# Fitting a nanobody to a phage-type tail fiber assembly protein

Charged side chains are comfortable in water, so a binder gains little by covering them unless it supplies suitable partners. Nonpolar surface rewards burial, but only when the shapes match. The site on this tail fiber assembly protein from *Pectobacterium zantedeschiae* posed both problems: its helices mixed acidic, basic and aromatic residues, beside a C-terminal loop with several nonpolar ones.

Target sequence: MGKWVTDLEAQRQTLIVNKKSELNTRLSQASERIQVLSDAIELNLATEEEKNELKAWRNYRLQLSRVDINSEQFVFPDIPSLA

Starting nanobody (VHH): QVQLVESGGGLVQPGGSLRLSCAASRSVSSFFYVGWYRQAPGKERESVASHFAGLPPTYADSVKGRFTISRDNAKNTVYLQMNSLKPEDTAVYYCTTRELFSRERSWGQGTQVTVSS

Here is the predicted structure of the unmutated complex.
Amino acid sequence: MGKWVTDLEAQRQTLIVNKKSELNTRLSQASERIQVLSDAIELNLATEEEKNELKAWRNYRLQLSRVDINSEQFVFPDIPSLA
Amino acid sequence: QVQLVESGGGLVQPGGSLRLSCAASRSVSSFFYVGWYRQAPGKERESVASHFAGLPPTYADSVKGRFTISRDNAKNTVYLQMNSLKPEDTAVYYCTTRELFSRERSWGQGTQVTVSS
């Protein structure tokens, strides 16, 4: 029996679980800020800077939704970038 | 936490140019937001240039086409290139940043720009 194959699969599963947890945290944080900024726009209280901030958070959340959590080369975006 | 130091201000004639620098104590590539604000005597602080990572920069209408914000990761510095300066650009200019998921901004101490003949 290949013990190293079993150990590698367990390590891979742990990594995936940790990445999913962090992904969910980042999605939740981005969504919270999007909701507050969206409320400000709907109430006609948003500044031009706040409107641009909303776009930046939406771009970031979209990038998060497209990550391949199973990729060995996956790295969380620290800062939103142009797609 | 993040320390910001502005420089490059001074006295310049109308039509002249200045480049403001903002040295940061952390990598400028990690900033979700960088911006330049200015405050003239007796007026409120106003946004001049804004750059949210992932988007094009935006500018106040009064400076569009004349001012350009940029970042230099190798020098850990944010710049504001100011061309075609006018007397109404006279103010103290402040650099500001926000890190990803931070709700608080970091501010520099400011640099004086005076446009006068």
């Amino acid at each position: 029996m290949g013990k190293w194959v079993t150990d590698l699969e367990a390590q891979r599963q742990t990594l995936i679980v940790n990445k999913k947890s962090e992904l969910n945290t980042r999605l939740s944080q981005a969504s919270e800020r999007i909701q507050v900024l969206s409320d400000a726009i709907e109430l006609n209280l948003a500044t031009e800077e706040e409107k641009n901030e909303l776009k930046a958070w939406r771009n970031y959340r979209l990038q998060l939704s497209r990550v391949d959590i199973n990729s060995e080369q996956f790295v969380f975006p620290d800062i939103p970038s142009l797609a | 936490q993040v320390q910001l130091v502005e420089s490059g201000g001074g006295l310049v004639q109308p039509g002249g140019s200045l480049r403001l620098s903002c040295a940061a104590s952390r990598s400028v590539s990690s900033f979700f937001y960088v911006g330049w604000y200015r405050q003239a005597p007796g007026k409120e602080r106003e946004s001049v240039a804004s750059h949210f990572a992932g988007l094009p920069p935006t500018y106040a209408d009064s400076v569009k086409g004349r001012f350009t914000i940029s970042r230099d990761n190798a020098k850990n510095t944010v710049y504001l290139q100011m061309n075609s300066l006018k007397p109404e650009d006279t103010a103290v200019y402040y650099c500001t940043t926000r890190e990803l998921f931070s709700r608080e901004r970091s501010w520099g101490q400011g640099t004086q720009v005076t446009v006068s003949s």

All structures and effects described here were computed from a structural model and remain unverified by experiment. Residues are numbered sequentially along each chain, without an antibody numbering scheme. A script chose the mutations, and each round was compared with the incumbent, the best design up to that point. Mutated residues always belong to the nanobody, whose binding loops are CDR1, CDR2 and CDR3.

## Round 1: p.Phe32Tyr and p.Arg98Gly

Phe32 in CDR1 lay against the target's Ala56 and Trp57. Arg98 in CDR3 formed a salt bridge with target Glu53, while sitting near the like charge of Arg33. Together, the mutations were predicted to destabilize the complex. The model could not place the variant reliably. Adding a hydroxyl at a nonpolar contact and deleting a salt bridge were both plausible costs.

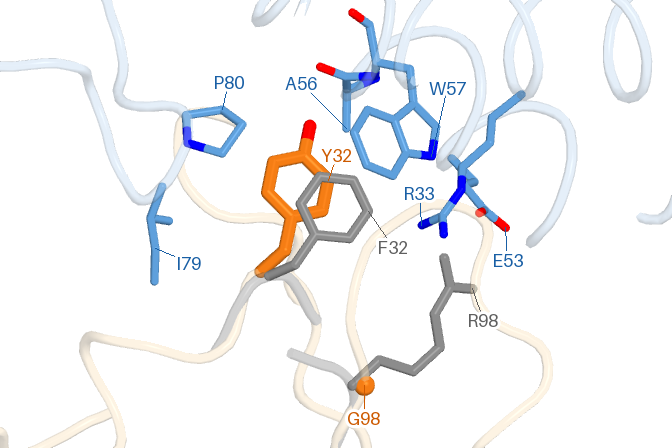
p.Phe32Tyr and p.Arg98Gly laid onto the incumbent's pose, with old side chains in gray, new ones in orange, and target residues including Glu53, Ala56 and Trp57 in blue. Only one of the repeated predictions is pictured each time, with dashes for its possible hydrogen bonds; only those that persist from model to model count as bonds in the text.

## Round 2: p.Leu55Trp and p.Ser102Thr

Leu55 in CDR2 rested on target Lys55 and Ala56, whereas Ser102 in CDR3 only grazed target Arg33. This pair was predicted to weaken binding, and no dependable binding geometry emerged. The large indole may have crowded the helix, although a contribution from threonine could not be excluded.

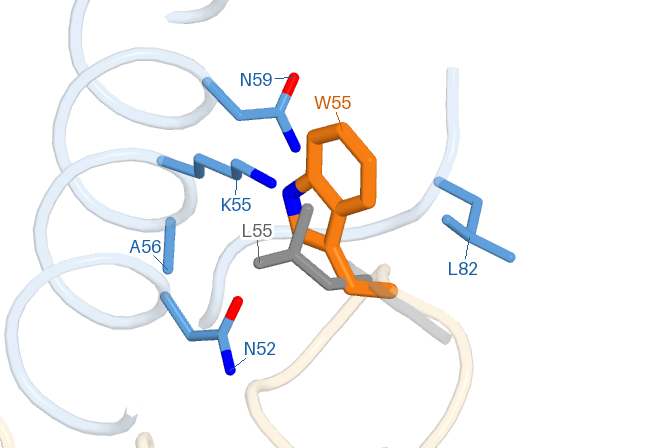
p.Leu55Trp laid onto the incumbent's pose, with target Asn52, Lys55 and Ala56.

## Round 3: p.Tyr33Phe

Tyr33 in CDR1 leaned on the target's Glu49. Removing its hydroxyl was predicted to be neutral, and the incumbent stayed. Phenylalanine kept the contact, suggesting that the ring sufficed. Elsewhere, the nanobody's Arg103 was no longer close to target Arg33, without evident benefit.

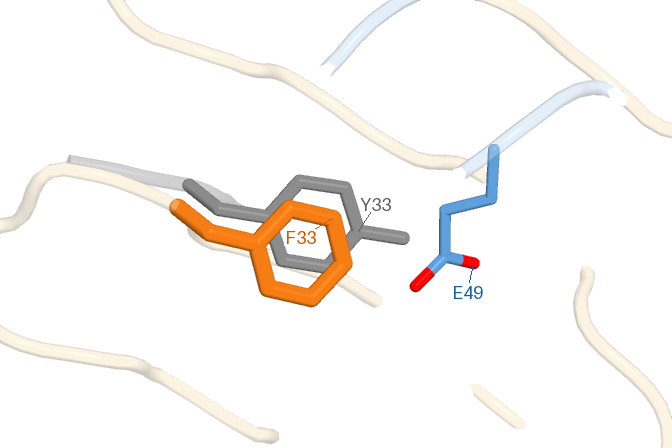
p.Tyr33Phe beside target Glu49.

## Round 4: p.Gly54Asn

Gly54 in CDR2 shared a backbone-to-backbone hydrogen bond with target Pro80. Asparagine here was expected to hurt. The variant's position on the target was uncertain. Perhaps the small amide lost its water without offering enough nonpolar surface in return.

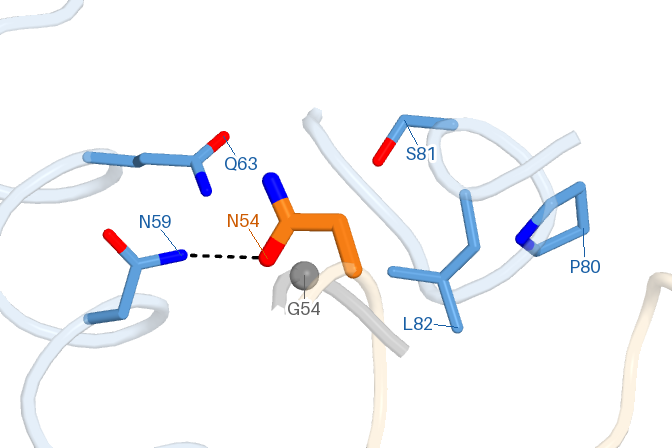
p.Gly54Asn with target Asn59, Gln63 and Pro80.

## Round 5: p.Phe101Tyr

Phe101 in CDR3 nestled among the target's Arg26, Gln29, Trp57 and Tyr60, and its backbone hydrogen-bonded to Arg33. The mutation was predicted to be deleterious, with no trustworthy arrangement of the complex. A ring so well surrounded may have had neither room nor a partner for a hydroxyl.

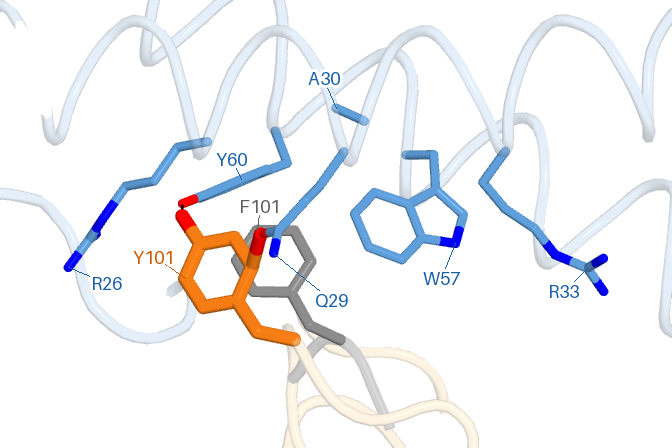
p.Phe101Tyr among target Arg26, Gln29, Trp57 and Tyr60.

## Round 6: p.Ala53Leu

The methyl group of Ala53 in CDR2 met Ile79 in the target's C-terminal loop. Enlarging it to leucine was predicted to be damaging. The model settled on no convincing complex, possibly because the gap beside Ile79 admitted only a small side chain.

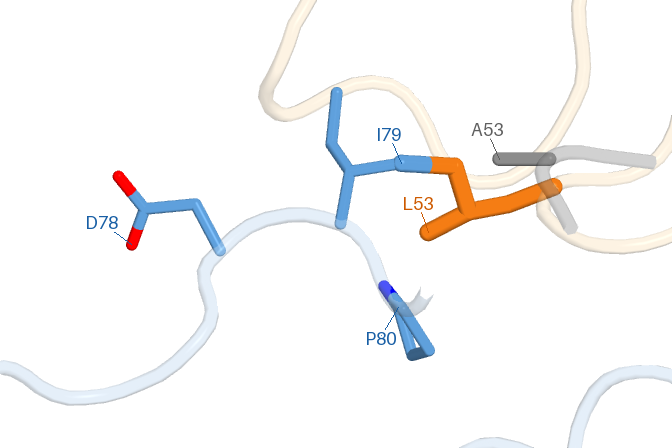
p.Ala53Leu near target Asp78, Ile79 and Pro80.

## Round 7: p.Ala53Pro

Proline next replaced the same alanine against target Ile79. Binding was predicted to weaken, and the docking was unreliable. Besides adding bulk, proline restricts the backbone and removes its amide hydrogen, which may have distorted CDR2.

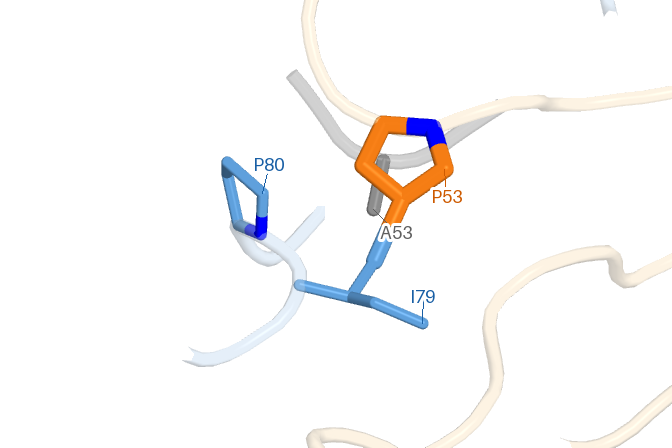
p.Ala53Pro near target Ile79 and Pro80.

## Round 8: p.Phe52Leu

Phe52 in CDR2 spread across Glu49, Asn52, Glu53 and Ala56 on a target helix. Leucine was predicted to destabilize the complex, which could not be modelled with confidence. A smaller, branched side chain probably could not cover the surface that the flat ring had.

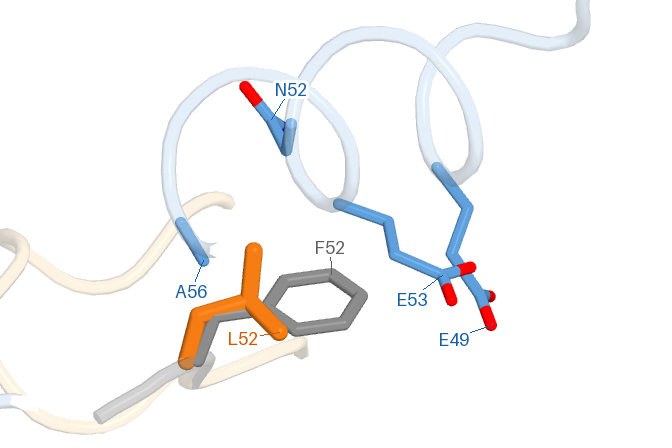
p.Phe52Leu laid onto the incumbent's pose, with target Glu49, Asn52, Glu53 and Ala56.

## Round 9: p.Phe52Tyr

This mutation added a hydroxyl to the same ring on the target helix. It was expected to hurt, and no secure placement was found. Polar neighbors do not guarantee a hydrogen bond, and the hydroxyl may have pointed where it could be neither accommodated nor paired.

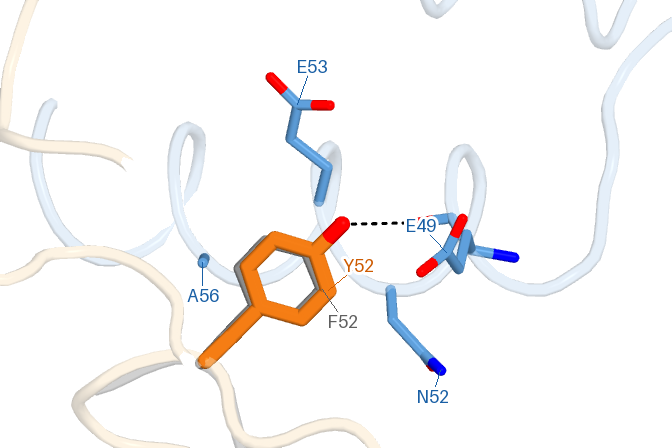
p.Phe52Tyr with target Glu49, Asn52, Glu53 and Ala56.

## Round 10: p.Leu55Ile

Leu55, touching target Lys55 and Ala56, was exchanged for its isomer. The mutation was predicted to strengthen binding, and the variant became the incumbent. Ile55 contacted target Asn52 and Lys55. Elsewhere, the nanobody's Leu100 reached target Ile79, while its Tyr33 loosened from Glu49. Branching closer to the backbone may have seated CDR2 better without adding volume.

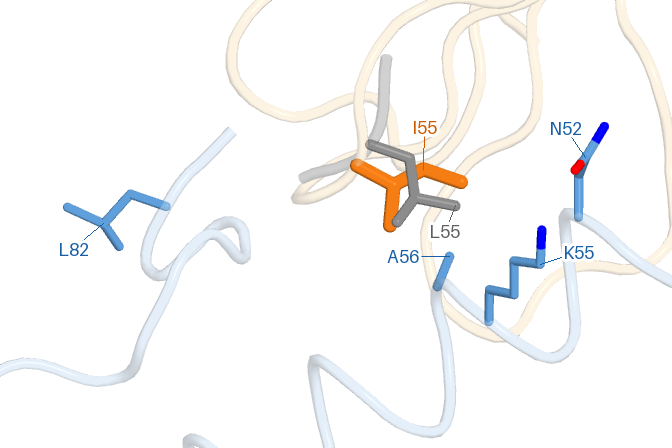
p.Leu55Ile with target Asn52, Lys55 and Ala56.

## Round 11: p.Tyr33Phe and p.Ser102Gly

In the new incumbent, Tyr33 only brushed target Glu49, and Ser102 had no consistent partner. The combination was predicted to be beneficial, so both mutations were carried forward alongside Ile55. Phe33 rested against Glu49, and the Gly102 backbone hydrogen-bonded to target Arg33. Glycine's flexibility may have allowed that bond. However, it was never tested alone, and the neutral prediction for Phe33 came from an earlier background, so neither could take sole credit.

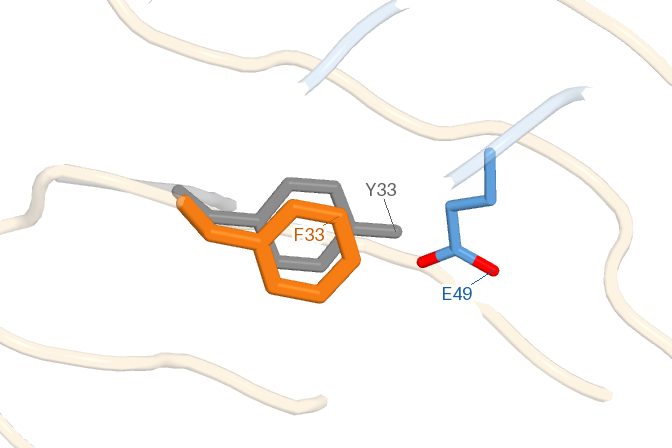
p.Tyr33Phe against target Glu49.

## Round 12: p.Leu100Ile

Leu100 in CDR3 bridged the target's Trp57, Tyr60 and Ile79. Its isomer was predicted to be deleterious. Ile100 retained the aromatic contacts but missed Ile79, and the nanobody's Arg103 lost its salt bridge to target Glu32. Leucine's more distant branch apparently suited this span better.

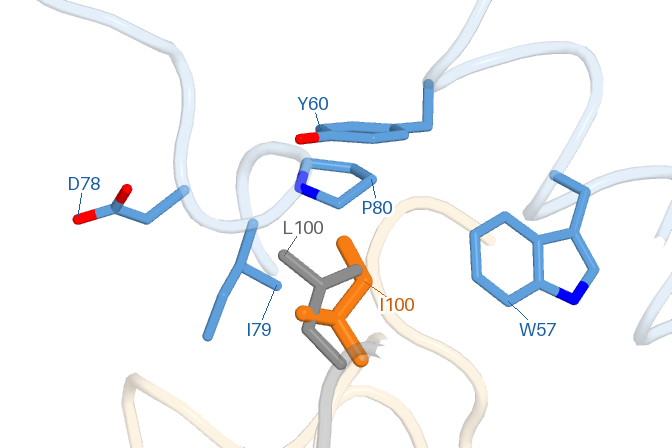
p.Leu100Ile with target Trp57, Tyr60 and Ile79.

## Round 13: p.Leu100Met

Methionine replaced the same leucine amid target Trp57, Tyr60 and Ile79. This was predicted to weaken binding. Met100 kept those partners and added Pro80, while the nanobody's Phe32 gained target Glu53. However, Phe101 lost target Arg26 and Tyr60, and Gly102 lost its bond to Arg33. The longer chain seemed to gain local contact by displacing its CDR3 neighbors.

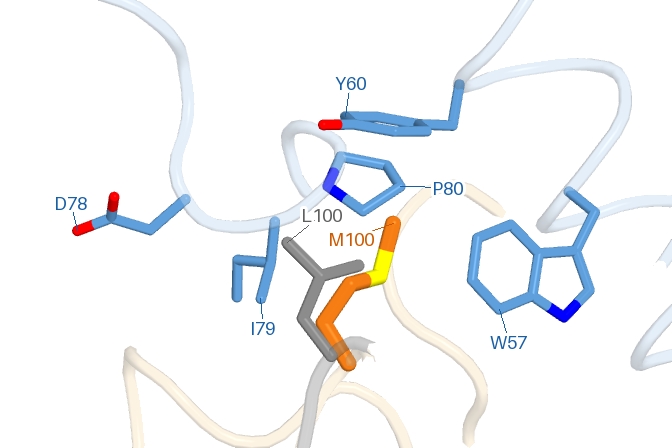
p.Leu100Met with target Trp57, Tyr60, Ile79 and Pro80.

## Round 14: p.Phe101Leu

Phe101 still occupied the site lined by target Arg26, Gln29, Trp57 and Tyr60. Leucine was predicted to be severely damaging, leaving no credible docking. Hydrophobicity alone appeared insufficient where a flat ring could meet both aromatic and long polar side chains.

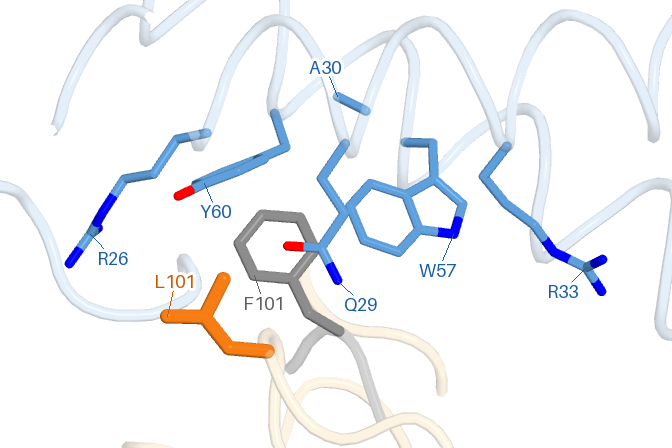
p.Phe101Leu among target Arg26, Gln29, Trp57 and Tyr60.

## Round 15: p.Phe32Tyr

Phe32 now touched target Ile79 as well as Ala56 and Trp57. Tyrosine, this time alone, was predicted to destabilize the complex greatly. The model gave no reliable structure, consistent with a hydroxyl fitting poorly among nonpolar neighbors. This mutation might therefore have sufficed to explain round 1, leaving the role of Arg98 unresolved.

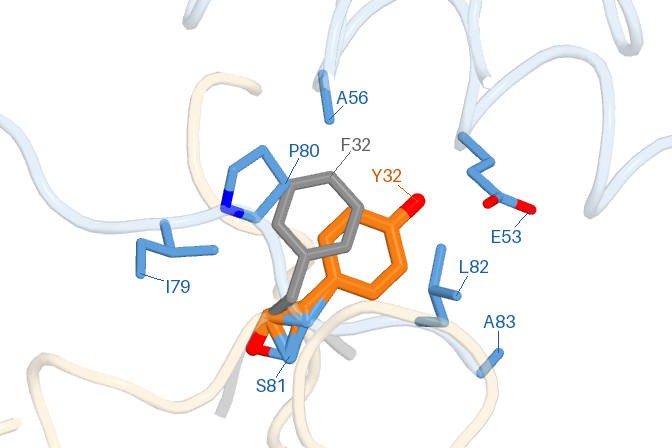
p.Phe32Tyr with target Glu53, Ala56 and Ile79.

## Round 16: p.Gly54Trp

Gly54 now made only glancing contact with target Asn59, Pro80 and Ala83. Tryptophan was predicted to strengthen binding greatly and joined the incumbent. It packed against target Asn59, Tyr60, Ile79 and Pro80 and hydrogen-bonded to the Asp78 backbone. The nanobody's His51 and Pro57 also gained target Leu82, and Phe32 gained Glu53.

The indole probably filled vacant space between the helix and the C-terminal loop. Like the asparagine tried on the starting design, it could donate a hydrogen bond, but it also brought a broad nonpolar face.

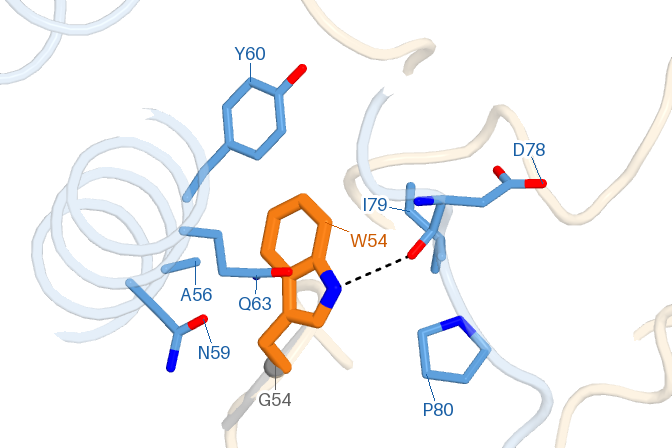
p.Gly54Trp with target Asn59, Tyr60, Asp78, Ile79 and Pro80.

## Round 17: p.Phe32Arg and p.Phe101Leu

Phe32 lay on target Glu53, Ala56 and Trp57, while Phe101 held its place among Arg26, Gln29, Trp57 and Tyr60. Replacing both was expected to hurt badly. No convincing complex remained. Leucine had already fared poorly alone, so the cost of arginine was unclear, but Trp54 evidently could not compensate for the pair.

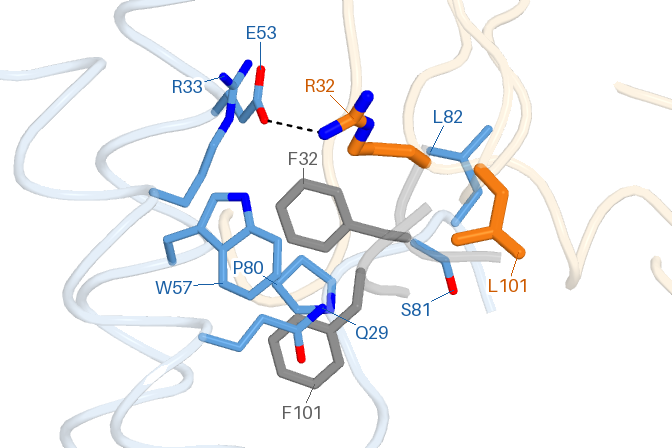
p.Phe32Arg and p.Phe101Leu with target Gln29, Arg33, Glu53 and Trp57.

## Round 18: p.Ser29Thr and p.Phe101Ile

Ser29 in CDR1 skimmed target Asp78 and Ile79, and Phe101 filled its usual site beside Trp57 and Tyr60. The mutations were predicted to be deleterious. Thr29 remained peripheral, Ile101 scarcely reached target Gln29, and Gly102 lost its bond to Arg33. New hydrogen bonds from the nanobody's Asn73 to target Ser81 and from the Leu100 backbone to Gln29 did not compensate. The missing ring was the likelier cause, though it was not isolated.

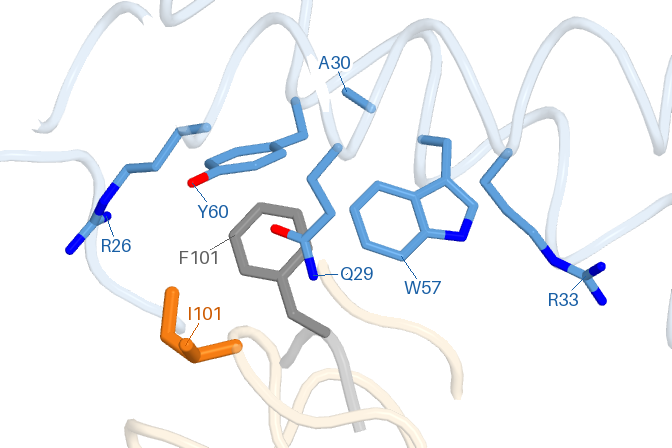
p.Phe101Ile with target Arg26, Gln29, Trp57 and Tyr60.

## Round 19: p.Thr58Lys and p.Phe101Ser

Thr58 in CDR2 lightly touched target Asn52, while Phe101 engaged Arg26, Gln29, Trp57 and Tyr60. This pair was predicted to weaken binding sharply. Lys58 settled against Asn52, and the Leu100 backbone bonded to target Gln29, but Ser101 made only marginal contact with Gln29 and Gly102 lost Arg33. Serine probably left the aromatic site empty, although lysine's effect could not be separated.

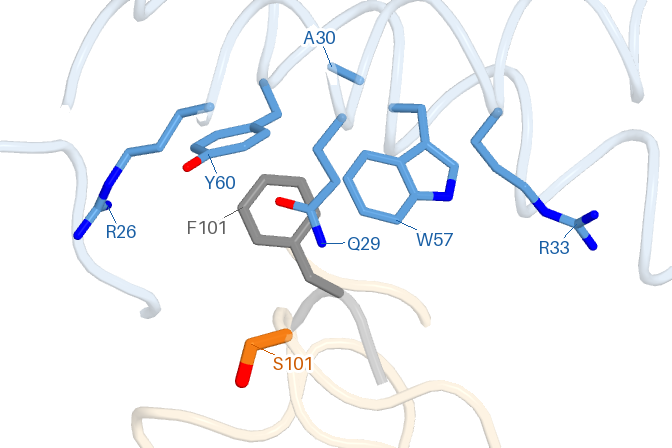
p.Phe101Ser with target Arg26, Gln29, Trp57 and Tyr60.

## The final design

The best design came from round 16 and carried p.Tyr33Phe, p.Gly54Trp, p.Leu55Ile and p.Ser102Gly. It was predicted to bind far more strongly than the starting nanobody, with a confidently modelled interface.

Final sequence: QVQLVESGGGLVQPGGSLRLSCAASRSVSSFFFVGWYRQAPGKERESVASHFAWIPPTYADSVKGRFTISRDNAKNTVYLQMNSLKPEDTAVYYCTTRELFGRERSWGQGTQVTVSS

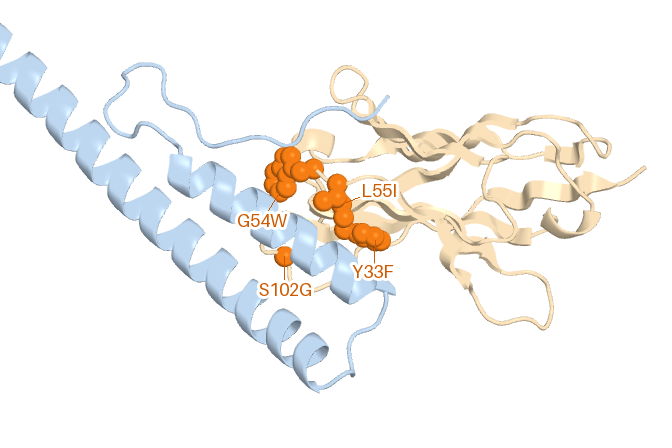
The final complex, with the target in pale blue, the nanobody in pale orange, and side chains that differ from the start as orange spheres.

## What this target wants from a binder

The predictions favored phenylalanine at three nanobody positions: 32 against target Ala56 and Trp57, 52 along the helix from Glu49 to Ala56, and 101 among Arg26, Gln29, Trp57 and Tyr60. They also favored tryptophan at 54, joining the target's helix to its C-terminal loop. Around these rings, the preferred residues were a small alanine at 53, isoleucine at 55 and leucine at 100. Phe33 and Gly102 were favored as a pair.

Polar contacts completed the modelled interface, although their individual worth was untested. The nanobody's Arg98 paired with target Glu53, its Arg105 and Tyr37 engaged Glu49, and backbone groups at 101 and 102 bonded to Arg33. Framework residues Arg71 and Asn73 held the target's C-terminal loop.

The predictions argued against tyrosine at 32, 52 or 101, smaller non-aromatic residues at 52 or 101, leucine or proline at 53, asparagine at 54, and isoleucine or methionine at 100. Overall, they favored preserving closely fitted rings and adding bulk where space remained, ideally with a hydrogen-bond partner within reach.